Our target was a Mor transcription activator domain-containing protein from Bacillota: MSKNERALNKLKSLVDADVYIKLLVMFAGETIYFPAAGSPKDKQERNRAIQQEYYSGASVPDLMELYGLSESQIRRIIAKVG

Our starting binder was this antibody Fv: VH: QVQLQESGPGLVAPSQSLSITCTVSGFSLRDYMVNWVRQPPGKGLEWLGMIRDVGSTDYNSALKSRLSISKDNSKSQVFLKMNSLHTDDTARYYCARNYFTGMKYWGQGTTLTVSS VL: DIVLTQSPASLSASVGETVTITCRASGNVGNRLAWYQQKQGKSPQLLVYYATNLADGVPSRFSGSGSGTQYSLKINSLQPEDFGSYYCQHRGILESTFGGGTKLEIK

Modelled complex:
């Protein structure tokens, strides 16, 4: 699964199907850059989501693919909260 | 191919202990979590606990005092132990592996009967 | 602790009908809700995870919806192989909880 396909799957899971289709039409042929976590707040929010998903039973390999992070990065993030 | 298979004693007397083994293949216990779930005859599913990739455990709070989940990564085995059995513990016992937060891969289950 | 209440407890329907099973949570479960099918004598089978994501190999006539405390599993154009029991499940950080189940029978 390509990086773009993974990103579209994330977006599809966050919005209603009607909204998702409207977004595909509205942004057809365009590239949307979502900035990487540039501020400590953006990384904090991502890391809380990763922690919550892991402790809710998501495996490290699944999280690596979903977030585009290495195993060591995921392990570091989940070690901060028990 | 992901597979899980439970094996257990079948019949146990009240007040004794249960030990069930889940043997897995197609994935590493170092990477994935495994759940235990039981189902009394004719009734619904009850989650018992989960052992994480790193070996830490979560338990159903109502049963926590009687449960112990452990594993041996090198043998690809997960173990469920339950003490102080009573007839209400009669059920089919499953192990299951997650895909994200859903239990996608299940064993066939093994039946435990608690009877004098 | 989250309590999941499924309704109806049992349901009779004919092949070709559309049915909806609901799962109400005692608190906000976010998207951490799953649906399972269990045929008599068989292991449960994951249908939906994250409330709306269809698991691989599950027919597109199944769909999950909902948010917050109210969730539904819809089965369009019911087929003979869809009869059995259905369970919702929430996975929290500390433990997992199943709903009481819905038995779907052929009319």
């Amino acid at each position: 699964m390509s990086k773009n396909e993974r990103a579209l799957n994330k977006l599809k899971s966050l919005v209603d199907a009607d909204v998702y289709i409207k977004l595909l039409v509205m942004f057809a042929g365009e590239t949307i850059y979502f900035p990487a976590a540039g501020s400590p707040k953006d990384k904090q929010e991502r890391n809380r989501a990763i922690q919550q998903e892991y402790y809710s039973g998501a495996s490290v390999p699944d999280l690596m693919e979903l977030y585009g992070l290495s195993e060591s990065q995921i392990r570091r993030i989940i070690a901060k909260v028990g | 191919q992901v597979q899980l298979q439970e094996s257990g004693p079948g019949l146990v007397a009240p007040s004794q202990s249960l030990s069930i083994t889940c043997t897995v293949s197609g994935f590493s216990l170092r990477d994935y979590m495994v759940n235990w779930v039981r189902q009394p005859p004719g009734k619904g599913l009850e989650w018992l606990g989960m052992i994480r990739d790193v070996g830490s455990t979560d338990y159903n709070s109502a049963l926590k005092s009687r449960l112990s989940i452990s594993k041996d990564n090198s043998k690809s085995q997960v173990f469920l132990k339950m003490n102080s059995l009573h007839t209400d513990d009669t059920a089919r016992y499953y192990c299951a592996r997650n895909y994200f937060t859903g239990m996608k891969y299940w064993g066939q289950g093994t039946t435990l009967t608690v009877s004098s | 602790d989250i309590v999941l209440t499924q309704s109806p407890a049992s349901l009779s329907a004919s092949v070709g009908e559309t049915v909806t099973i609901t799962c109400r949570a005692s608190g906000n479960v976010g998207n951490r809700l799953a649906w399972y099918q269990q045929k008599q004598g068989k292991s449960p089978q994951l249908l939906v995870y994250y409330a709306t994501n269809l698991a691989d190999g599950v027919p597109s006539r199944f769909s999950g919806s909902g948010s917050g405390t109210q969730y539904s599993l819809k089965i369009n154009s019911l087929q003979p192989e869809d009869f059995g029991s259905y369970y919702c499940q929430h996975r929290g950080i500390l433990e997992s909880t199943f709903g009481g189940g819905t038995k779907l029978e052929i009319k």

The site centered on the target's Gly57–Ser59 loop, flanked by helical residues from Gln52 to Ser56 and from Val60 onward. I'll mark binder residues HC or LC, for heavy or light chain, numbered sequentially along each; unmarked residues are the target's. Every structure and outcome here came from computer predictions assessed at the interface, with nothing measured. Each round was compared with the parent, the best design up to then.

In round one, following HC Tyr99 to Ser, the complex showed impaired predicted binding. The tyrosine had only grazed Asp62, and serine merely brushed it and the loop. The binder shifted, giving LC Arg32 and LC Arg91 salt bridges to Glu53 but taking HC Thr101 off Ser56. Perhaps the ring had helped position the binder. We kept the parent.

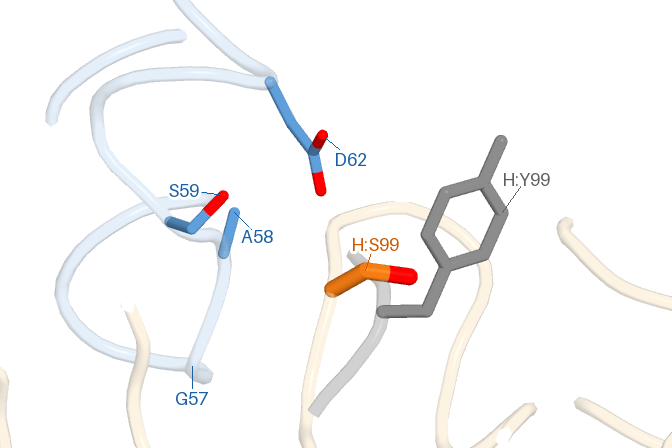
HC Tyr99 to Ser, with the old side chain gray, the new one orange, and target residues Gly57, Ala58, Ser59 and Asp62 blue. Here and below, any dashes link polar atoms that lie close in one sampled model; some don't hold up in repeat predictions, and the text doesn't count them.

The round two variant, HC Asp58 to Met, HC Phe100 to Asn and LC Arg32 to Thr, probably bound worse, by the prediction. HC Phe100 had rested against Asp62 and Leu66, its backbone hydrogen-bonded to Asp62. Asparagine traded all that for a backbone bond with Ala58. LC Thr32 settled against Gln52 and Ser56, and HC 58 stayed clear. Uncovering the greasy Leu66 may have been the cost.

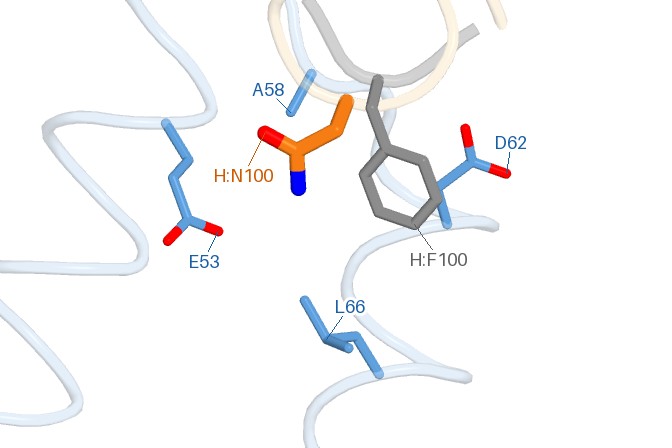
HC Phe100 to Asn, with Glu53, Ala58, Asp62 and Leu66.

Round three combined HC Tyr32 to Leu, HC Thr101 to Asn and LC Gly92 to Thr, and predicted binding trailed the parent's. HC Tyr32 had covered Ser59 and Pro61, whereas leucine reached only Pro61. HC Asn101 let go of Ser56, and LC 92 remained peripheral. The binder moved, making new light-chain contacts but pulling HC Asp31 off Pro61. Thinner coverage of that proline plausibly contributed.

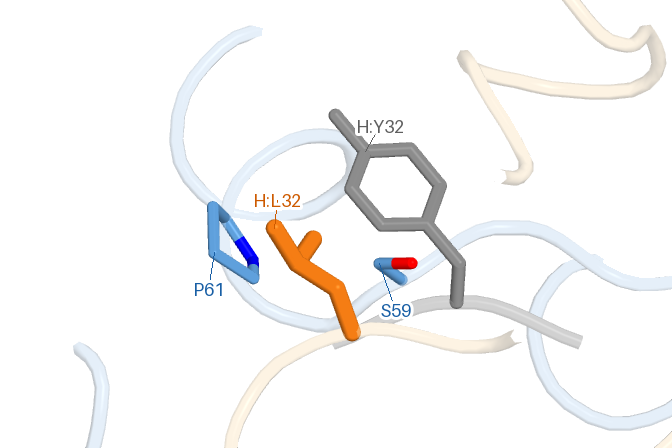
HC Tyr32 to Leu, with Ser59 and Pro61.

In round four, following HC Phe100 to Arg, the complex showed improved predicted binding. In a shifted pose, arginine kept the backbone bond to Asp62 and the contact with Leu66, adding a salt bridge to Glu53 and a backbone bond with Ala58. Its long carbon stem and charged tip seemingly suited a patch both greasy and acidic. This became the parent.

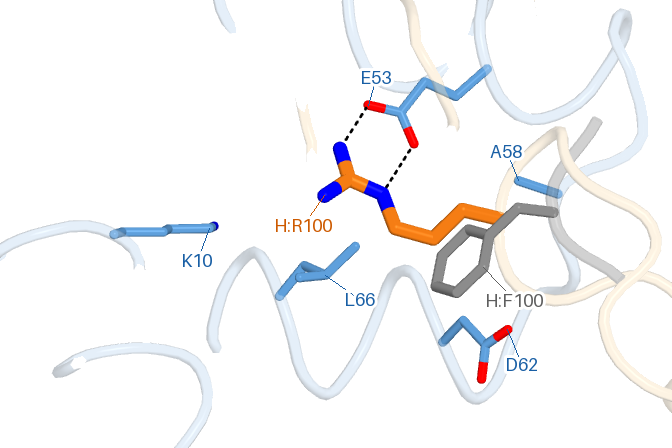
HC Phe100 to Arg, with Lys10, Glu53, Ala58, Asp62 and Leu66.

The round five variant, HC Tyr32 to Pro, HC Arg52 to Lys and LC Arg32 to Tyr, was expected to bind far worse. In the parent, HC Tyr32 lay over Ser59 and Pro61, HC Arg52 hydrogen-bonded to the backbone of Tyr54 and Tyr55, and LC Arg32 skimmed Gln52 and Ser56. The variant had no reliable placement, so I can't tell you which change mattered.

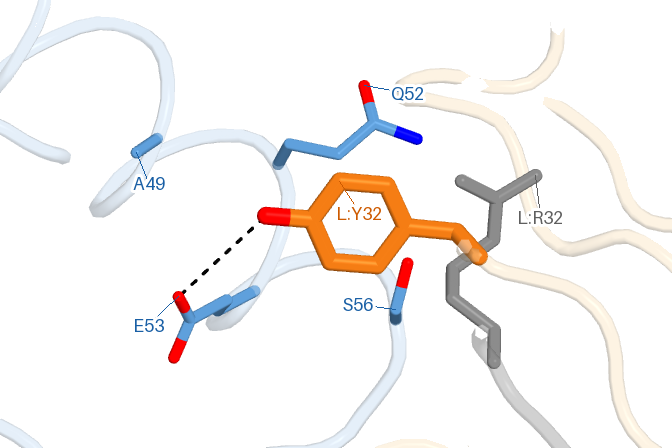
LC Arg32 to Tyr, with Ala49, Gln52, Glu53 and Ser56.

Round six brought HC Asn98 to Arg, HC Thr101 to Val and LC Asp56 to Ser, and modelled binding fell far behind the parent's. HC Asn98 had hydrogen-bonded to the backbone of Gly57. Arginine bonded to Glu53 and Ser56 instead, but the binder shifted, separating HC Met33 from Tyr54 and HC Met50 from Gly57. HC Val101 lost Ser56, and LC 56 touched nothing. Arginine may have been too bulky against this loop.

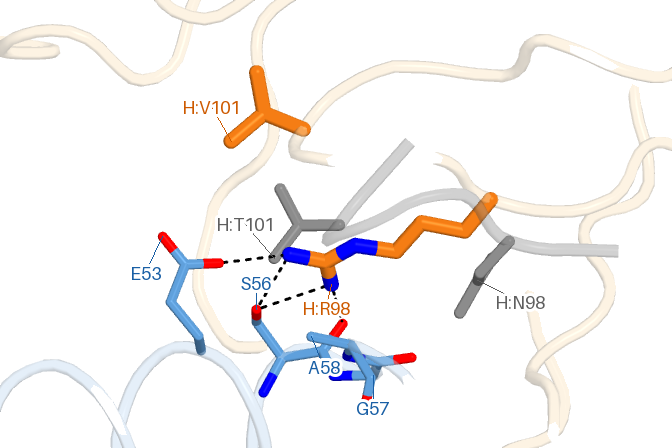
HC Asn98 to Arg and HC Thr101 to Val, with Glu53, Ser56, Gly57 and Ala58.

In round seven, following HC Tyr32 to Phe, HC Arg52 to Lys and LC Arg91 to His, computed binding was impaired. HC Phe32 still covered Ser59 and Pro61, and LC His91 still held Ser56. HC Lys52, however, lost arginine's hold on Tyr54 and Tyr55. That made it the likeliest culprit, and suggested positive charge alone was not enough there.

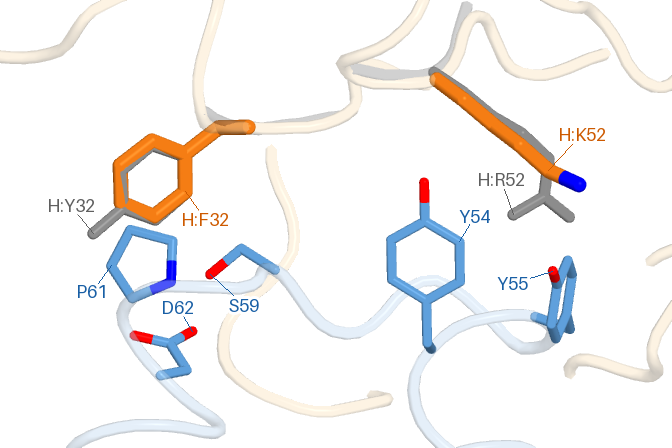
HC Tyr32 to Phe and HC Arg52 to Lys, with Tyr54, Tyr55, Ser59, Pro61 and Asp62.

The round eight variant, HC Asp31 to Gly, LC Asp56 to Ser and LC Ile93 to Leu, was predicted to bind worse. HC Asp31 had leaned on Pro61, which glycine, lacking a side chain, only grazed. LC Leu93 lost a faint contact with Tyr55, and LC 56 again touched nothing. These small losses at the rim may have added up.

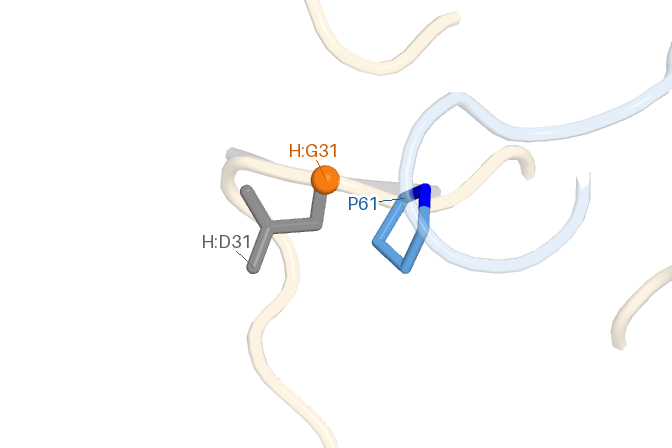
HC Asp31 to Gly, with Pro61.

Round nine made HC Arg97 to Lys, HC Asn98 to Ser and LC Arg91 to Trp, and predicted binding lagged the parent's. HC Ser98 bonded to Ser59 in place of Gly57, LC Trp91 touched Ser56 without arginine's hydrogen bond, and HC Lys97 no longer brushed Asp62. HC Met33 gained loop contacts, but HC Arg100 lost its bridge to Glu53. The broken polar links apparently outweighed the new ones.

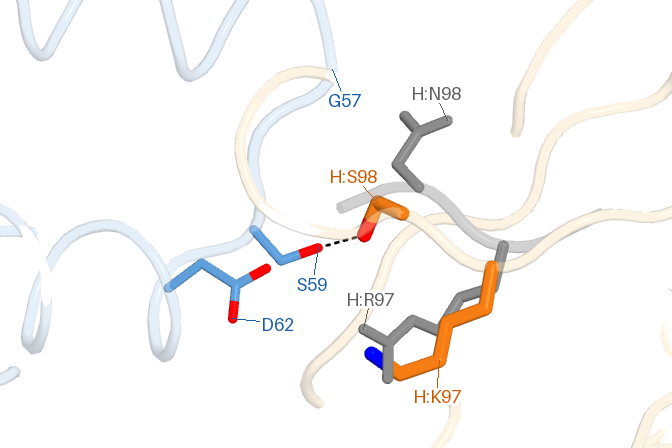
HC Asn98 to Ser and HC Arg97 to Lys, with Gly57, Ser59 and Asp62.

In round ten, following HC Arg52 to Phe, HC Thr57 to Ile and LC Thr52 to Ser, the complex showed improved modelled binding. HC Phe52 gave up arginine's hydrogen bonds and nestled against both Tyr54 and Tyr55. HC Met33 picked up Ala58, while HC Arg100 lost its bond there. The other two changes sat off the interface, so aromatic packing was the natural explanation, though never tested alone. All three passed into the new parent.

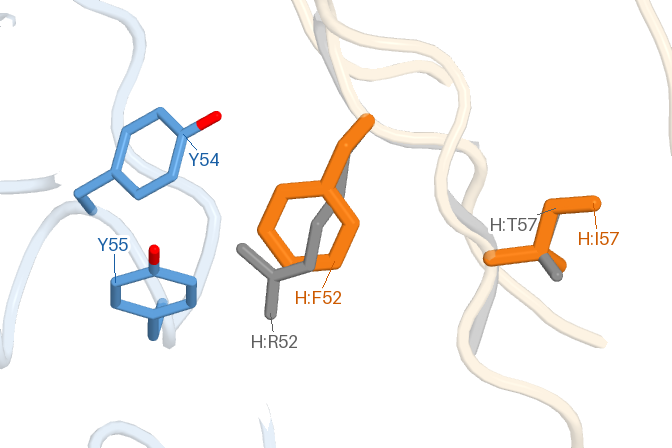
HC Arg52 to Phe and HC Thr57 to Ile, with Tyr54 and Tyr55, the old binder overlaid on the new pose.

The round eleven variant, HC Phe52 to Trp, HC Asp58 to Asn and LC Tyr50 to Trp, was expected to bind far worse. HC Trp52 still met both tyrosines, and HC 58 stayed clear. LC Tyr50 had hydrogen-bonded to Glu53; tryptophan lay against Ser56 instead. Despite new hydrogen bonds elsewhere, HC Met33 left Ala58, HC Met50 left Gly57, and HC Arg100 lost its bond to Asp62. The larger rings may have disturbed the fit.

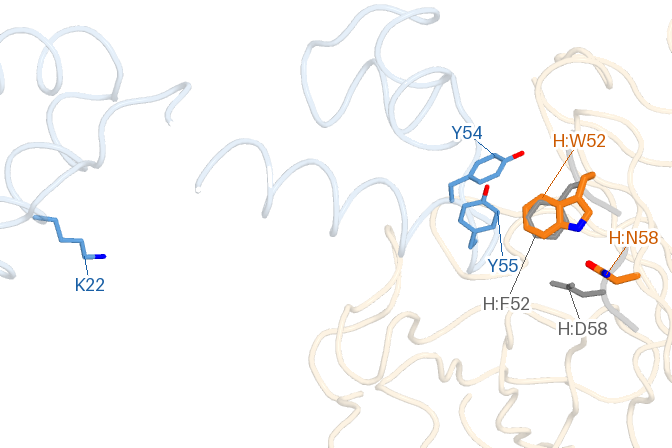
HC Phe52 to Trp and HC Asp58 to Asn, with Lys22, Tyr54 and Tyr55.

Round twelve combined HC Asp53 to Ser, HC Asn98 to Ala and LC Asn28 to Gly, and computed binding trailed the parent's by far. HC Asp53 had hydrogen-bonded to Tyr54 and paired with Arg75, HC Asn98 had held Gly57, and LC Asn28 had stood clear. No trustworthy pose emerged, plausibly because serine lacked the charge and alanine the amide for those links.

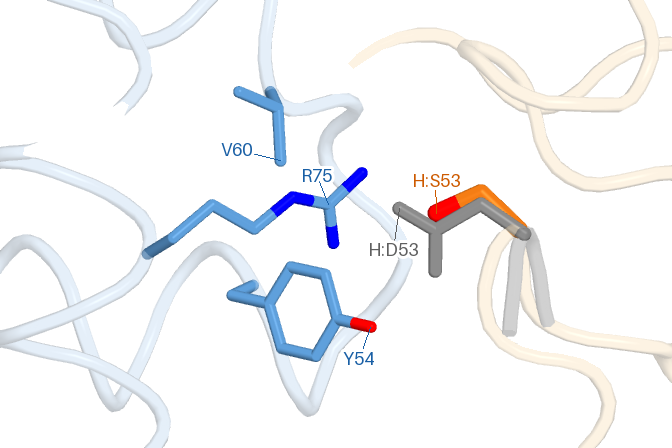
HC Asp53 to Ser, with Tyr54, Val60 and Arg75, the variant overlaid on the parent's pose.

In round thirteen, following HC Tyr32 to Pro, HC Tyr99 to Phe and LC Asn28 to Asp, predicted binding was severely impaired. HC Pro32 abandoned Ser59 and Pro61, and neighboring HC Asp31 also came off Pro61, perhaps because proline reshaped their loop. HC Phe99 only skimmed Asp62, where tyrosine had packed, and LC Arg91 lost a hydrogen bond to Ser56. LC 28 remained out of contact.

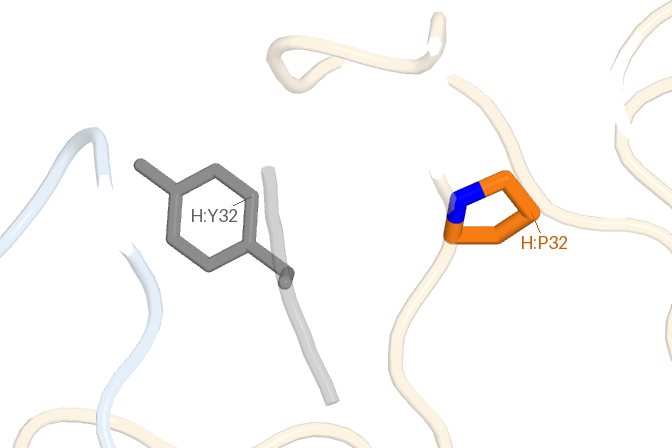
HC Tyr32 to Pro, the old binder overlaid on the new pose, with no target residue near enough to draw.

The round fourteen variant, HC Asp58 to Asn, LC Arg32 to Asn and LC Arg91 to Ser, probably bound better, by the prediction. LC Asn32 hydrogen-bonded to Ser56, which arginine had only brushed. LC Ser91 gave up arginine's bonds to the backbone of Tyr55 and Ser56, but stayed against Ser56 and bonded to it through its own backbone. HC Asn58 grazed Tyr55. Short polar groups seemed to suit that little serine, and the trio entered the new parent together.

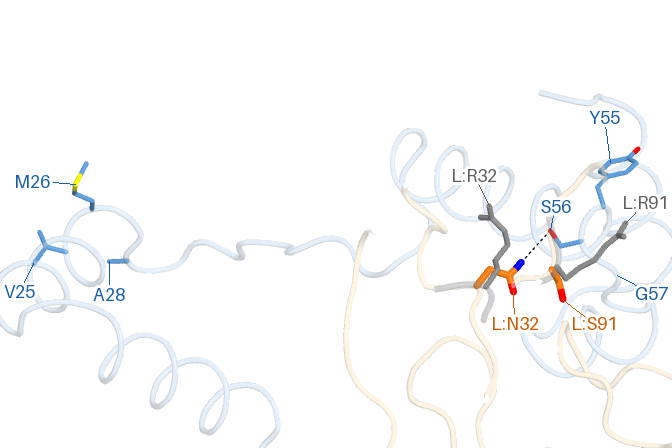
LC Arg91 to Ser and LC Arg32 to Asn, with Val25, Met26, Ala28, Tyr55, Ser56 and Gly57.

Round fifteen made HC Ser56 to Asp, HC Tyr99 to His and HC Arg100 to Lys, and predicted binding fell short of the parent's. HC Lys100 kept Asp62 and Leu66 but missed the salt bridge to Glu53, perhaps for want of arginine's reach. HC His99 loosened from Asp62, HC Thr101 left Ser56, and HC 56 touched nothing.

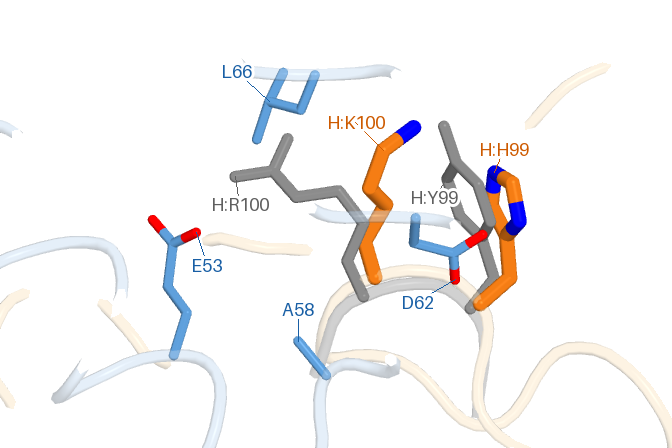
HC Arg100 to Lys and HC Tyr99 to His, with Glu53, Ala58, Asp62 and Leu66.

That left the round fourteen design, carrying the changes from rounds four, ten and fourteen, as the best: VH: QVQLQESGPGLVAPSQSLSITCTVSGFSLRDYMVNWVRQPPGKGLEWLGMIFDVGSINYNSALKSRLSISKDNSKSQVFLKMNSLHTDDTARYYCARNYRTGMKYWGQGTTLTVSS VL: DIVLTQSPASLSASVGETVTITCRASGNVGNNLAWYQQKQGKSPQLLVYYASNLADGVPSRFSGSGSGTQYSLKINSLQPEDFGSYYCQHSGILESTFGGGTKLEIK

It was predicted to bind far better than the start, with moderate confidence in the modelled interface.

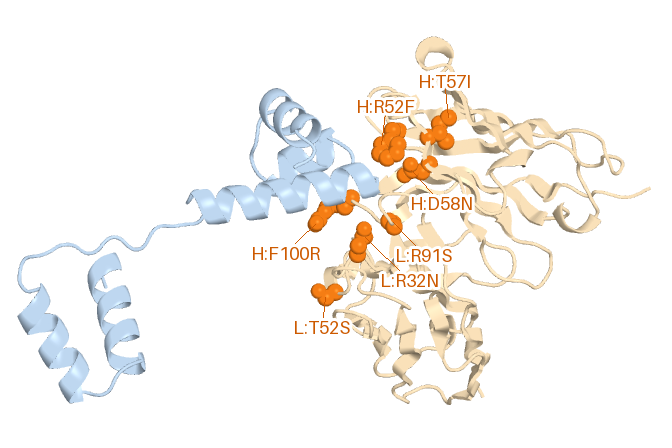
The final complex, target pale blue and binder pale orange, with side chains that differ from the start as orange spheres.

So what did this target want? The predictions favored arginine at HC 100, spanning Glu53 and Leu66, the only gain traced to a single change. They favored phenylalanine at HC 52 against Tyr54 and Tyr55, and short polar residues at LC 32 and LC 91 around Ser56. They also favored keeping the original supports: HC Asp53 for Tyr54 and Arg75, HC Asn98 with HC Met33 and HC Met50 at the Gly57 loop, HC Asp31 and HC Tyr32 over Pro61, HC Tyr99 beside Asp62, and HC Thr101 on Ser56.

The things to avoid came mostly from combined changes, so hold them loosely: proline at HC 32, lysine standing in for arginine, extra bulk at HC 98, tryptophan at HC 52, LC 50 or LC 91, and stripping the polar groups from HC 53 and HC 98. A new salt bridge did not guarantee a predicted gain; the one that accompanied a gain left most of the surrounding packing intact.